The target is a TonB-dependent receptor plug domain-containing protein from Gemmatimonadota.

Target sequence: MRMNMLRMIAVMAFALAACGPAGTSAPGRGNSRLITEQEIQESPTTNLLETVQRLRPGWLTPRYHGGSRGYPAVFVGSQRYGEIDYLRNVETANVREVHFFDPVAASARFGRNVPFGVIQVIVDIGG

Starting minibinder: QRRRREKEAVAEYLRRRFRRLLRRIRRRAEADGVDAEEYRRFEQYLEDSFESYLRQFRESDLDREDAYEDLADLFADWYDDFEEFLREERRRR

Here is the predicted structure of the unmutated complex.
Amino acid sequence: MRMNMLRMIAVMAFALAACGPAGTSAPGRGNSRLITEQEIQESPTTNLLETVQRLRPGWLTPRYHGGSRGYPAVFVGSQRYGEIDYLRNVETANVREVHFFDPVAASARFGRNVPFGVIQVIVDIGG
Amino acid sequence: QRRRREKEAVAEYLRRRFRRLLRRIRRRAEADGVDAEEYRRFEQYLEDSFESYLRQFRESDLDREDAYEDLADLFADWYDDFEEFLREERRRR
């Protein structure tokens, strides 16, 4: 317990120092774990992998779990569709918003088969 | 151009911060007595992940503040990864 508190304190202090000391009067993206409908519509990209690459590149880095590395799973709504390369097949015209869940949040929402997190695509179901 | 120059300045700052993180976790790994070869493999994962982020950042639309926010999130994740690595090494001993 005490070791965990010291680690958490160190991480928090380090993260605060990383928040950029100069001139942050307003948040850049507002929410780093969400690509909004407005952001998607304003992006010149036509496939979702390129959109995420441009707007949320941190979602596309490898993750670590249990001695292994991997990438977030991709969901469309509640259905699992694959890994981050699947995003290349998703046209942005059909996308309402995109969410990122870190491994802890992903496990709570999507179960145990998402050790590297989740990118969830919410699509418009037209007509 | 100016945008490319700005991105490279941010990338250099991020690299300095990353090197500082590596020095801190190396000292903690040494103090904990973990195997040097196992620590080097874990350190290589962090280096690969950081370089992957930098490549993607350079091609992104992010400004400086966005990059700082990403860095904070990545450092938190990497510290969690390091804690997991230490737990695995303690079980092996």

All structures and outcomes here were computed, and none was measured in an experiment.

## Variant 1: S52->I

S52, in the binder's second helix, only grazed the target's T61 and P62. The mutation was predicted to stabilize the complex, and this variant became the parent. Isoleucine rested against P62, probably giving the proline ring a nonpolar partner that the small, polar serine could not supply.

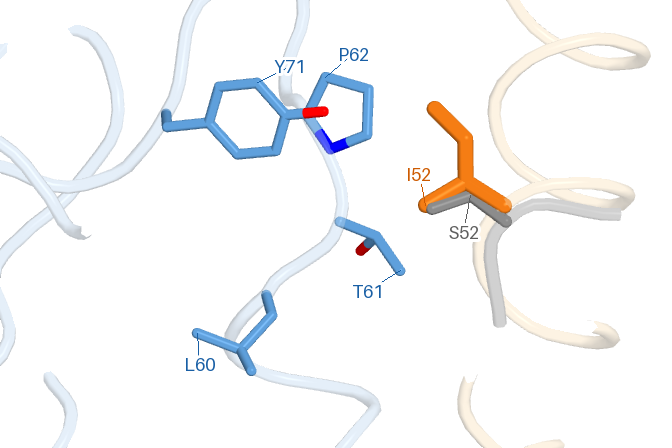
S52->I beside target L60, T61, P62 and Y71, with the old side chain in gray, the new one in orange and target residues in blue. Here and below, any dashes link polar atoms that lie close in one sampled model; the description keeps to bonds found in a majority of the models.

## Variant 2: Y53->N

One position along, the binder's Y53 lay across target P57, G58 and T61. This variant ranked far worse and was dropped. Asparagine lost P57 and hardly reached the other two, while binder E84 lost its hydrogen bonds to target H65 and G66. Proline and glycine offer a shallow surface that a broad ring can probably cover much better than a short amide.

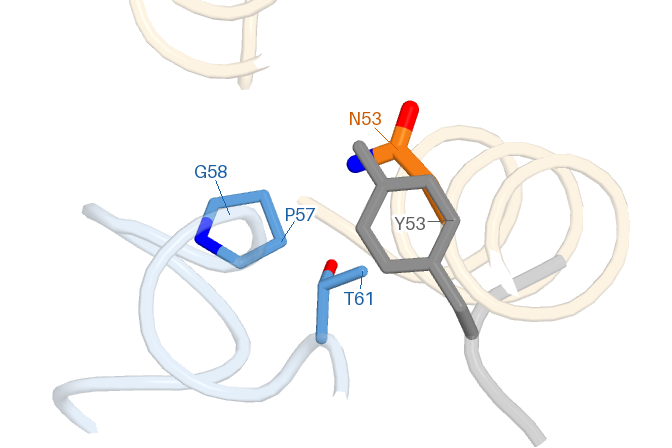
Y53->N with target P57, G58 and T61.

## Variant 3: E12->A/Y45->F

E12, in the binder's first helix, had no lasting contact with the target. Y45, in the second, leaned on target R63, Y64 and R69 and hydrogen-bonded to the backbone of P62 and Y64. The pair was predicted to bind better and was carried forward.

Phenylalanine gave up the hydrogen bonds but lay against all four residues, suggesting that the ring mattered more than the hydroxyl. Binder D70 also gained a hydrogen bond to the target's G58 backbone. A12 stayed off the interface, but alanine favors helices and may have contributed.

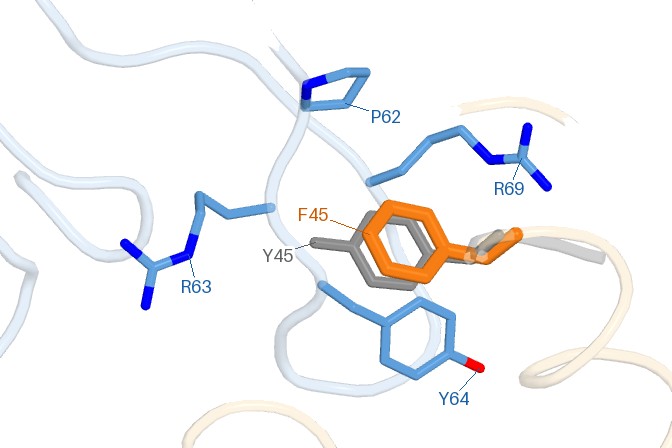
Y45->F with target P62, R63, Y64 and R69, the old binder superposed on the new pose.

## Variant 4: D66->N

D66, in the binder's third helix, sat against target R29. Removing its charge was predicted to be tolerated, with no gain, so the parent stayed. Asparagine kept the contact, and binder D73 picked up a salt bridge to R29, perhaps making an acid at 66 unnecessary.

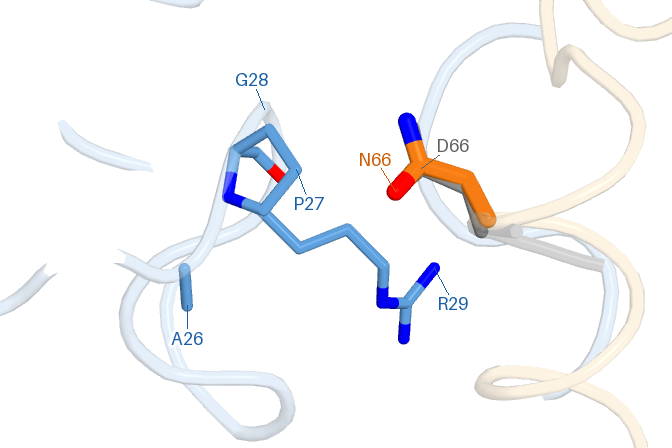
D66->N near target G28 and R29.

## Variant 5: D77->I/D81->F

Both aspartates, in the binder's third helix, formed salt bridges with target R63. D77 also paired with target R33, and D81 touched target Y64 and hydrogen-bonded to its backbone. The double mutation was expected to hurt and was not kept.

The binder shifted, with I77 scarcely reaching R63 and F81 lying against R63 and Y64 without the polar bonds. Removing both acids beside an arginine was a plausible cost, although the variant could not separate the two mutations.

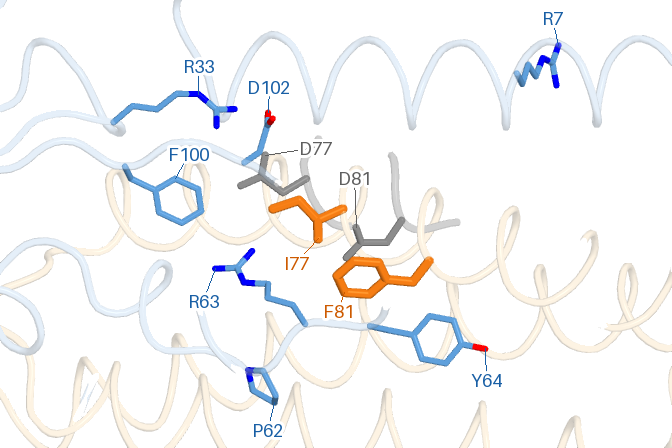
D77->I/D81->F with target R33, R63 and Y64.

## Variant 6: D70->N

The binder's D70 touched target R29 and P57, forming a salt bridge with the arginine and a hydrogen bond to the G58 backbone. Its replacement was predicted to destabilize the complex, and the parent was retained. Asparagine made only a glancing contact with P57, and binder W78 lost its hydrogen bond to the target's P62 backbone. Since the two side chains are nearly the same size, the carboxylate itself probably mattered, holding both an arginine and the main chain.

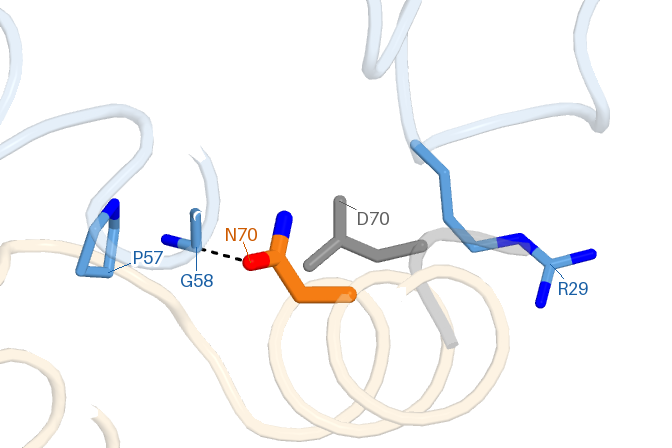
D70->N with target R29, P57 and G58.

## Variant 7: F57->E/E83->R

The binder's F57 just brushed target P57, while its E83 had no consistent partner on the target. The variant ranked level with the parent and was set aside. Although the binder moved, E57 still only brushed the proline and R83 found no partner, so there was apparently little to lose at either position.

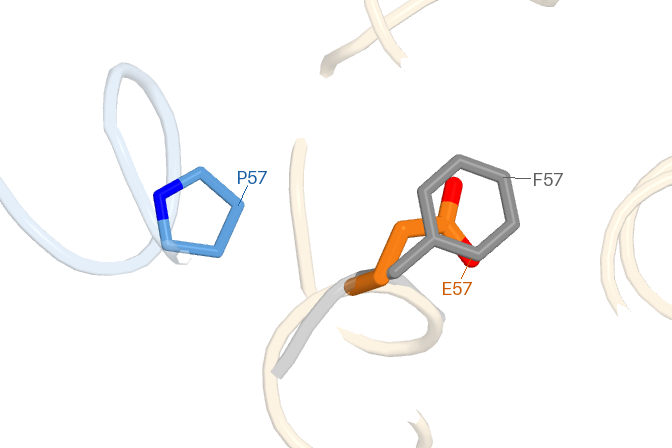
F57->E beside target P57.

## Variant 8: R24->K/D61->E

R24, in the binder's first helix, made no regular target contact. D61, in the loop between the second and third helices, held target R54 through side-chain contact, a salt bridge and a hydrogen bond between the backbones. These conservative mutations were predicted to be neutral and were not adopted. Glutamate reproduced all the interactions with R54, and K24 remained clear of the target.

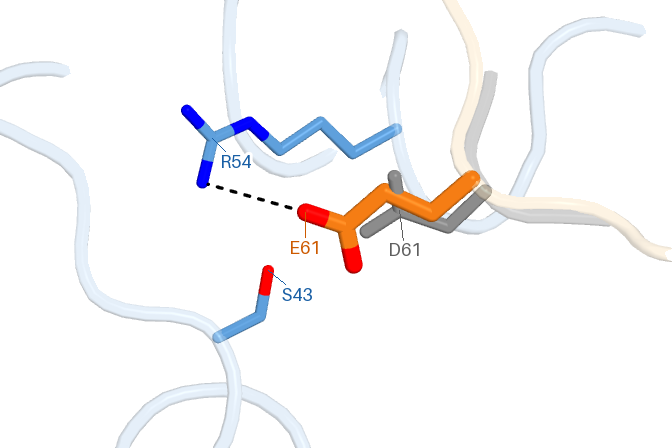
D61->E with target S43 and R54.

## Variant 9: L74->V/D77->G

In the binder's third helix, L74 rested on target T61. D77 formed salt bridges with target R33 and R63, and its backbone hydrogen-bonded to R63. Together the mutations were predicted to be advantageous, and the variant became the parent.

Valine now touched target G58, glycine kept only the backbone bond to R63, and binder E84 regained a hydrogen bond to target H65. Smaller side chains may have let the helix sit more comfortably, though neither mutation was tested alone. The salt bridges at 77 appeared dispensable, at least with binder D81 still paired to R63.

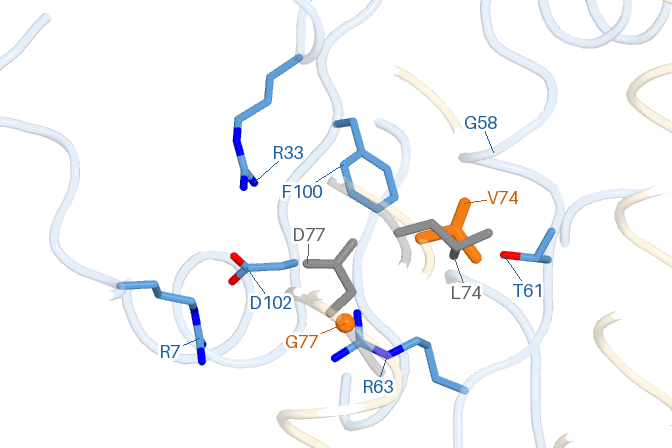
L74->V/D77->G with target R33, G58, T61 and R63.

## Variant 10: R41->E/Y79->W

The binder's R41 lay at the fringe of target Y64, and its Y79 touched V11 in a helix near the target's N terminus. Predicted binding was essentially unchanged, so neither mutation was kept. In a shifted pose, E41 only skimmed target Y64 and R69, and W79 had no stable contact. The V11 contact therefore seemed to contribute little.

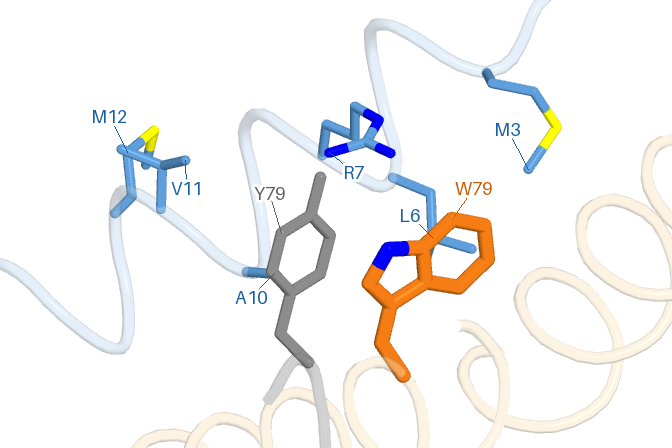
Y79->W near target R7, A10 and V11.

## Variant 11: R17->E/Q56->N

R17, in the binder's first helix, grazed target F14. Q56, in the second, hydrogen-bonded to target Q53 and lay against P57 and L60. The pair was predicted to be tolerated but did not displace the parent. The binder repositioned and E17 lost F14. The shorter amide at 56 still reached Q53 and P57 and bonded to the L60 backbone, probably standing in well enough for glutamine.

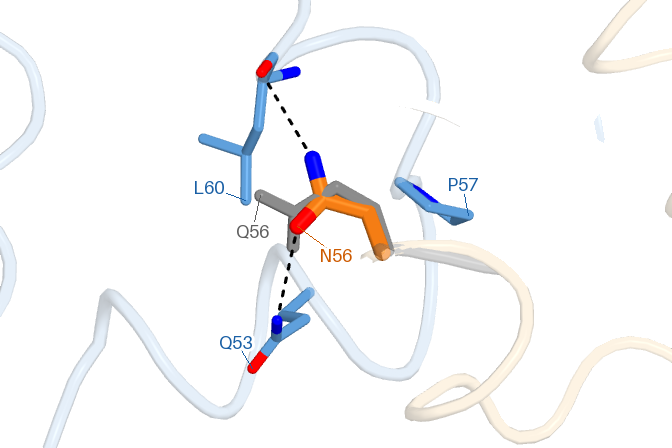
Q56->N with target Q53, P57 and L60.

## Variant 12: E59->R/D61->A

At the end of the binder's second helix, E59 touched and hydrogen-bonded to target Q53, while D61 lay against target R54, bonded backbone to backbone. The variant ranked neither better nor worse, and the parent stood. Arginine kept contact with Q53 without the hydrogen bond. Alanine preserved both interactions with R54, suggesting that position 61 worked mainly through its main chain.

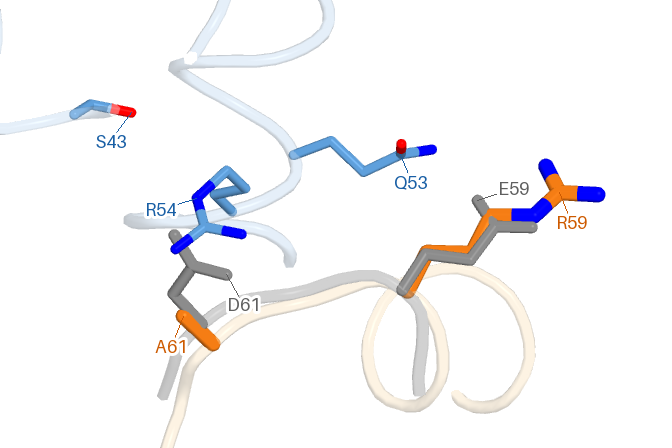
E59->R/D61->A with target Q53 and R54.

## Variant 13: E83->F/E84->Q

Late in the binder's third helix, E83 lightly touched target V11 and E84 hydrogen-bonded to target H65. The mutations were expected neither to help nor to hurt and were left behind. Neither new residue held a target contact, so the H65 bond looked optional. Binder D70 also lost its salt bridge to target R29, hinting that the cost of D70->N had involved more than that ion pair.

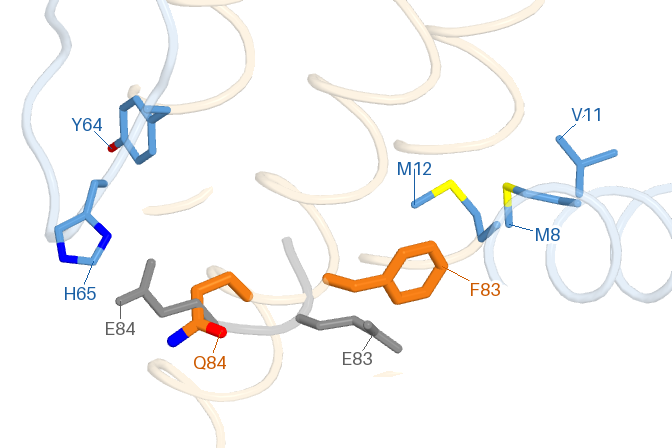
E83->F/E84->Q near target V11, Y64 and H65.

## Variant 14: R24->H

In the current parent, the binder's R24 made faint contact with target V11 and F14. Histidine left the predicted stability about where it was and was not retained. Its ring settled against F14, but a closer contact with this outlying helix apparently added little.

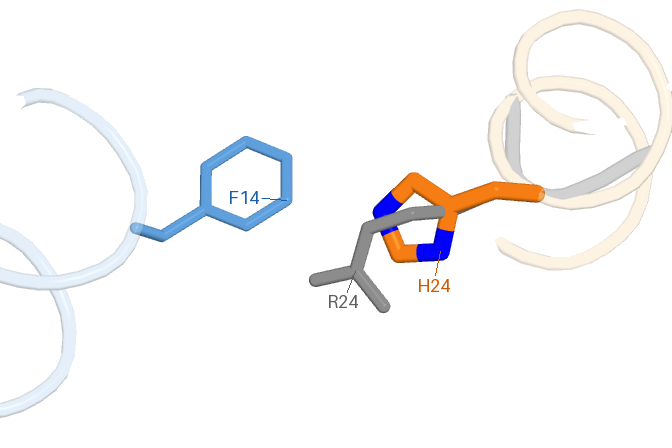
R24->H beside target F14, with the old binder superposed on the new pose.

## Variant 15: E59->R/E84->G

These binder glutamates hydrogen-bonded to the target, E59 to Q53 and E84 to H65. Replacing both was predicted to make no real difference, and the parent remained. R59 again rested against Q53, and G84 touched nothing on the target. As in the earlier variants at these positions, both hydrogen bonds seemed expendable, perhaps because water competes well for polar groups at an interface's edge.

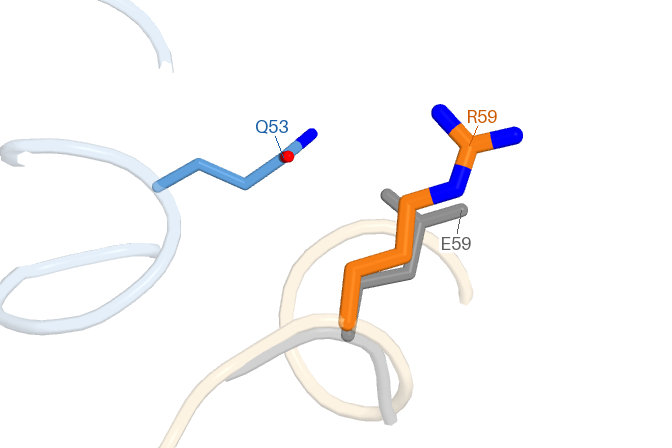
E59->R with target Q53.

## Variant 16: I52->R/D73->L

The binder's I52 rested on target P62, and its D73 formed a salt bridge with target R29 and a hydrogen bond with S32. This variant ranked about the same as the parent and was not taken further.

R52 left P62 and only grazed target Y71, while L73 found target F100 and binder D66 formed a salt bridge with R29. These new contacts may have offset the losses, so the result did not show that isoleucine at 52 could be replaced freely.

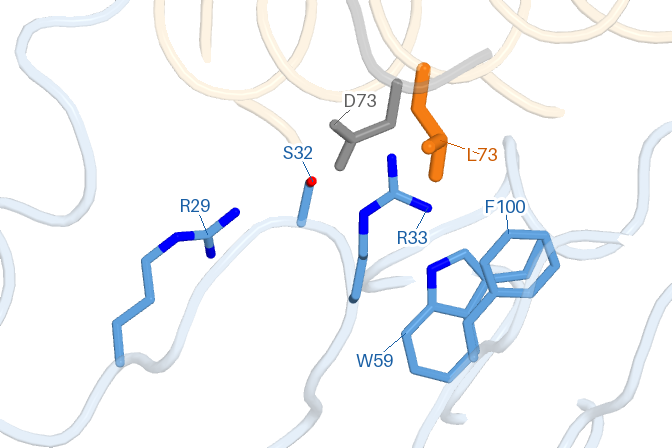
D73->L with target R29, S32 and F100.

## Variant 17: D61->F/F85->I

The binder's D61 held target R54 by close contact and a backbone hydrogen bond, and its F85 barely reached target Y64. The combination was predicted to be tolerated, without an advantage, and was not kept. The binder moved and I85 came against Y64. Phenylalanine at 61 kept both interactions with R54, again pointing to the backbone as the useful part.

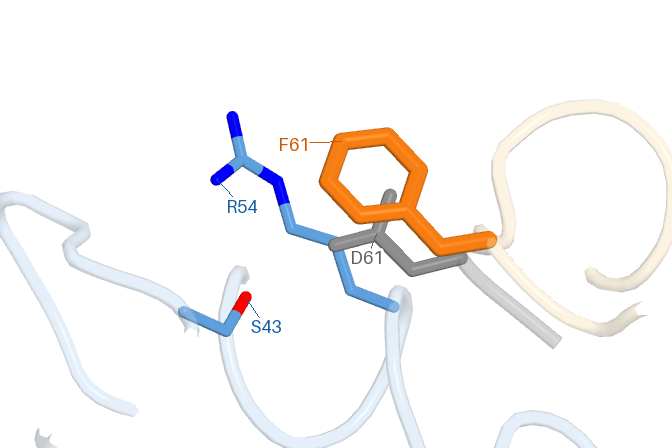
D61->F with target S43 and R54.

## Variant 18: R24->Q

Here the binder's R24, with its slight contacts to target V11 and F14, gave way to a neutral amide. No change in binding was predicted, and the parent was kept. Glutamine made no persistent contact. With lysine and histidine also tolerated, position 24 appeared to have little influence on the interface.

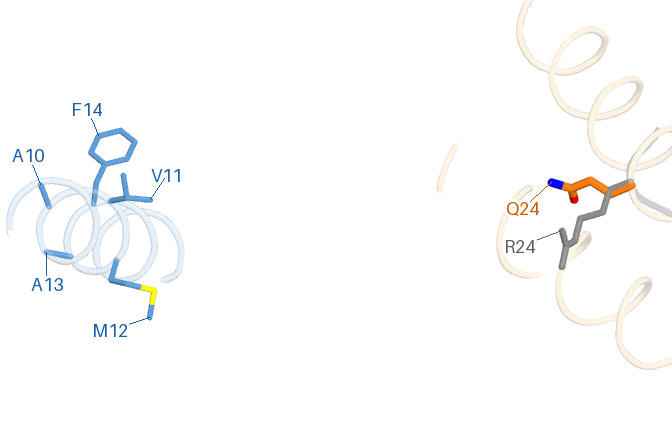
R24->Q near target V11 and F14.

## Variant 19: D61->Y/D81->W

The binder's D61 lay against target R54 and bonded to its backbone. D81 touched target R63 and Y64, with a salt bridge to the former and a hydrogen bond to the backbone of the latter. The pair was predicted to be severely damaging and was discarded.

Y61 kept its hold on R54 and added a hydrogen bond, but W81 retained only contact with Y64. The binder shifted, pulling its F42 off target Y64 and its F45 off target P62 and R63. Since position 61 had accepted glutamate, alanine and phenylalanine, the bulky, uncharged tryptophan at 81 was the likelier cause, though it was not tested alone.

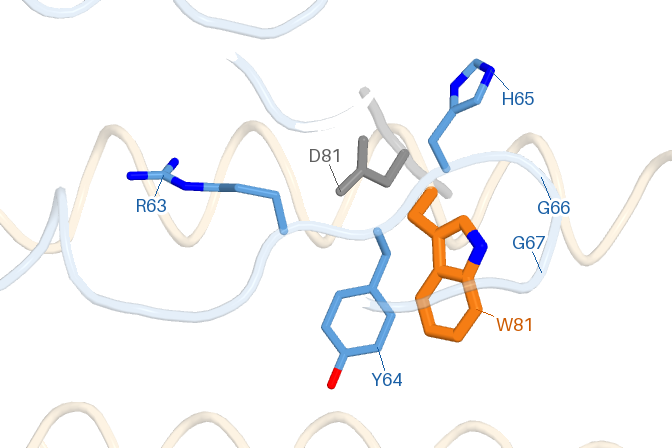
D81->W with target R63, Y64, H65 and G66.

## The best design

Variant 9 was the best overall, carrying E12->A/Y45->F/S52->I/L74->V/D77->G. It was predicted to bind far better than the starting design, with a confidently modelled interface.

Final sequence: QRRRREKEAVAAYLRRRFRRLLRRIRRRAEADGVDAEEYRRFEQFLEDSFEIYLRQFRESDLDREDAYEDLADVFAGWYDDFEEFLREERRRR

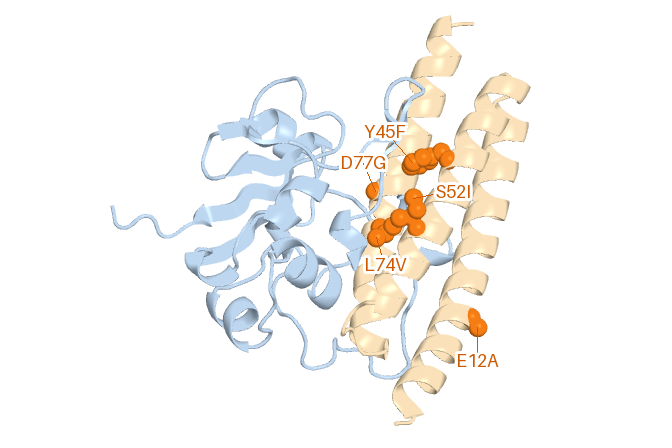
The final complex, with the target in pale blue, the binder in pale orange and the side chains that differ from the start as orange spheres.

## What this target wants from a binder

The predictions favor a binder whose second and third helices cover the target from P57 to Y64. On the second helix, they favor an aromatic ring at 53 over target P57, G58 and T61, isoleucine over serine at 52 against target P62, and a ring at 45, with no apparent need for a hydroxyl, against target P62 to Y64 and R69.

On the third helix, they favor aspartate at 70, between target R29 and the G58 backbone, and probably at 81, beside target R63 and Y64. Valine at 74 and glycine at 77 were favored as a pair. Binder position 61 seemed to need only its backbone bond to target R54, and positions 24, 59, 66, 83 and 84 accepted substitutions without predicted benefit.

The changes to avoid are a short polar side chain at 53, neutralizing D70 and, with less certainty because both examples came in double mutants, a bulky aromatic residue in place of D81.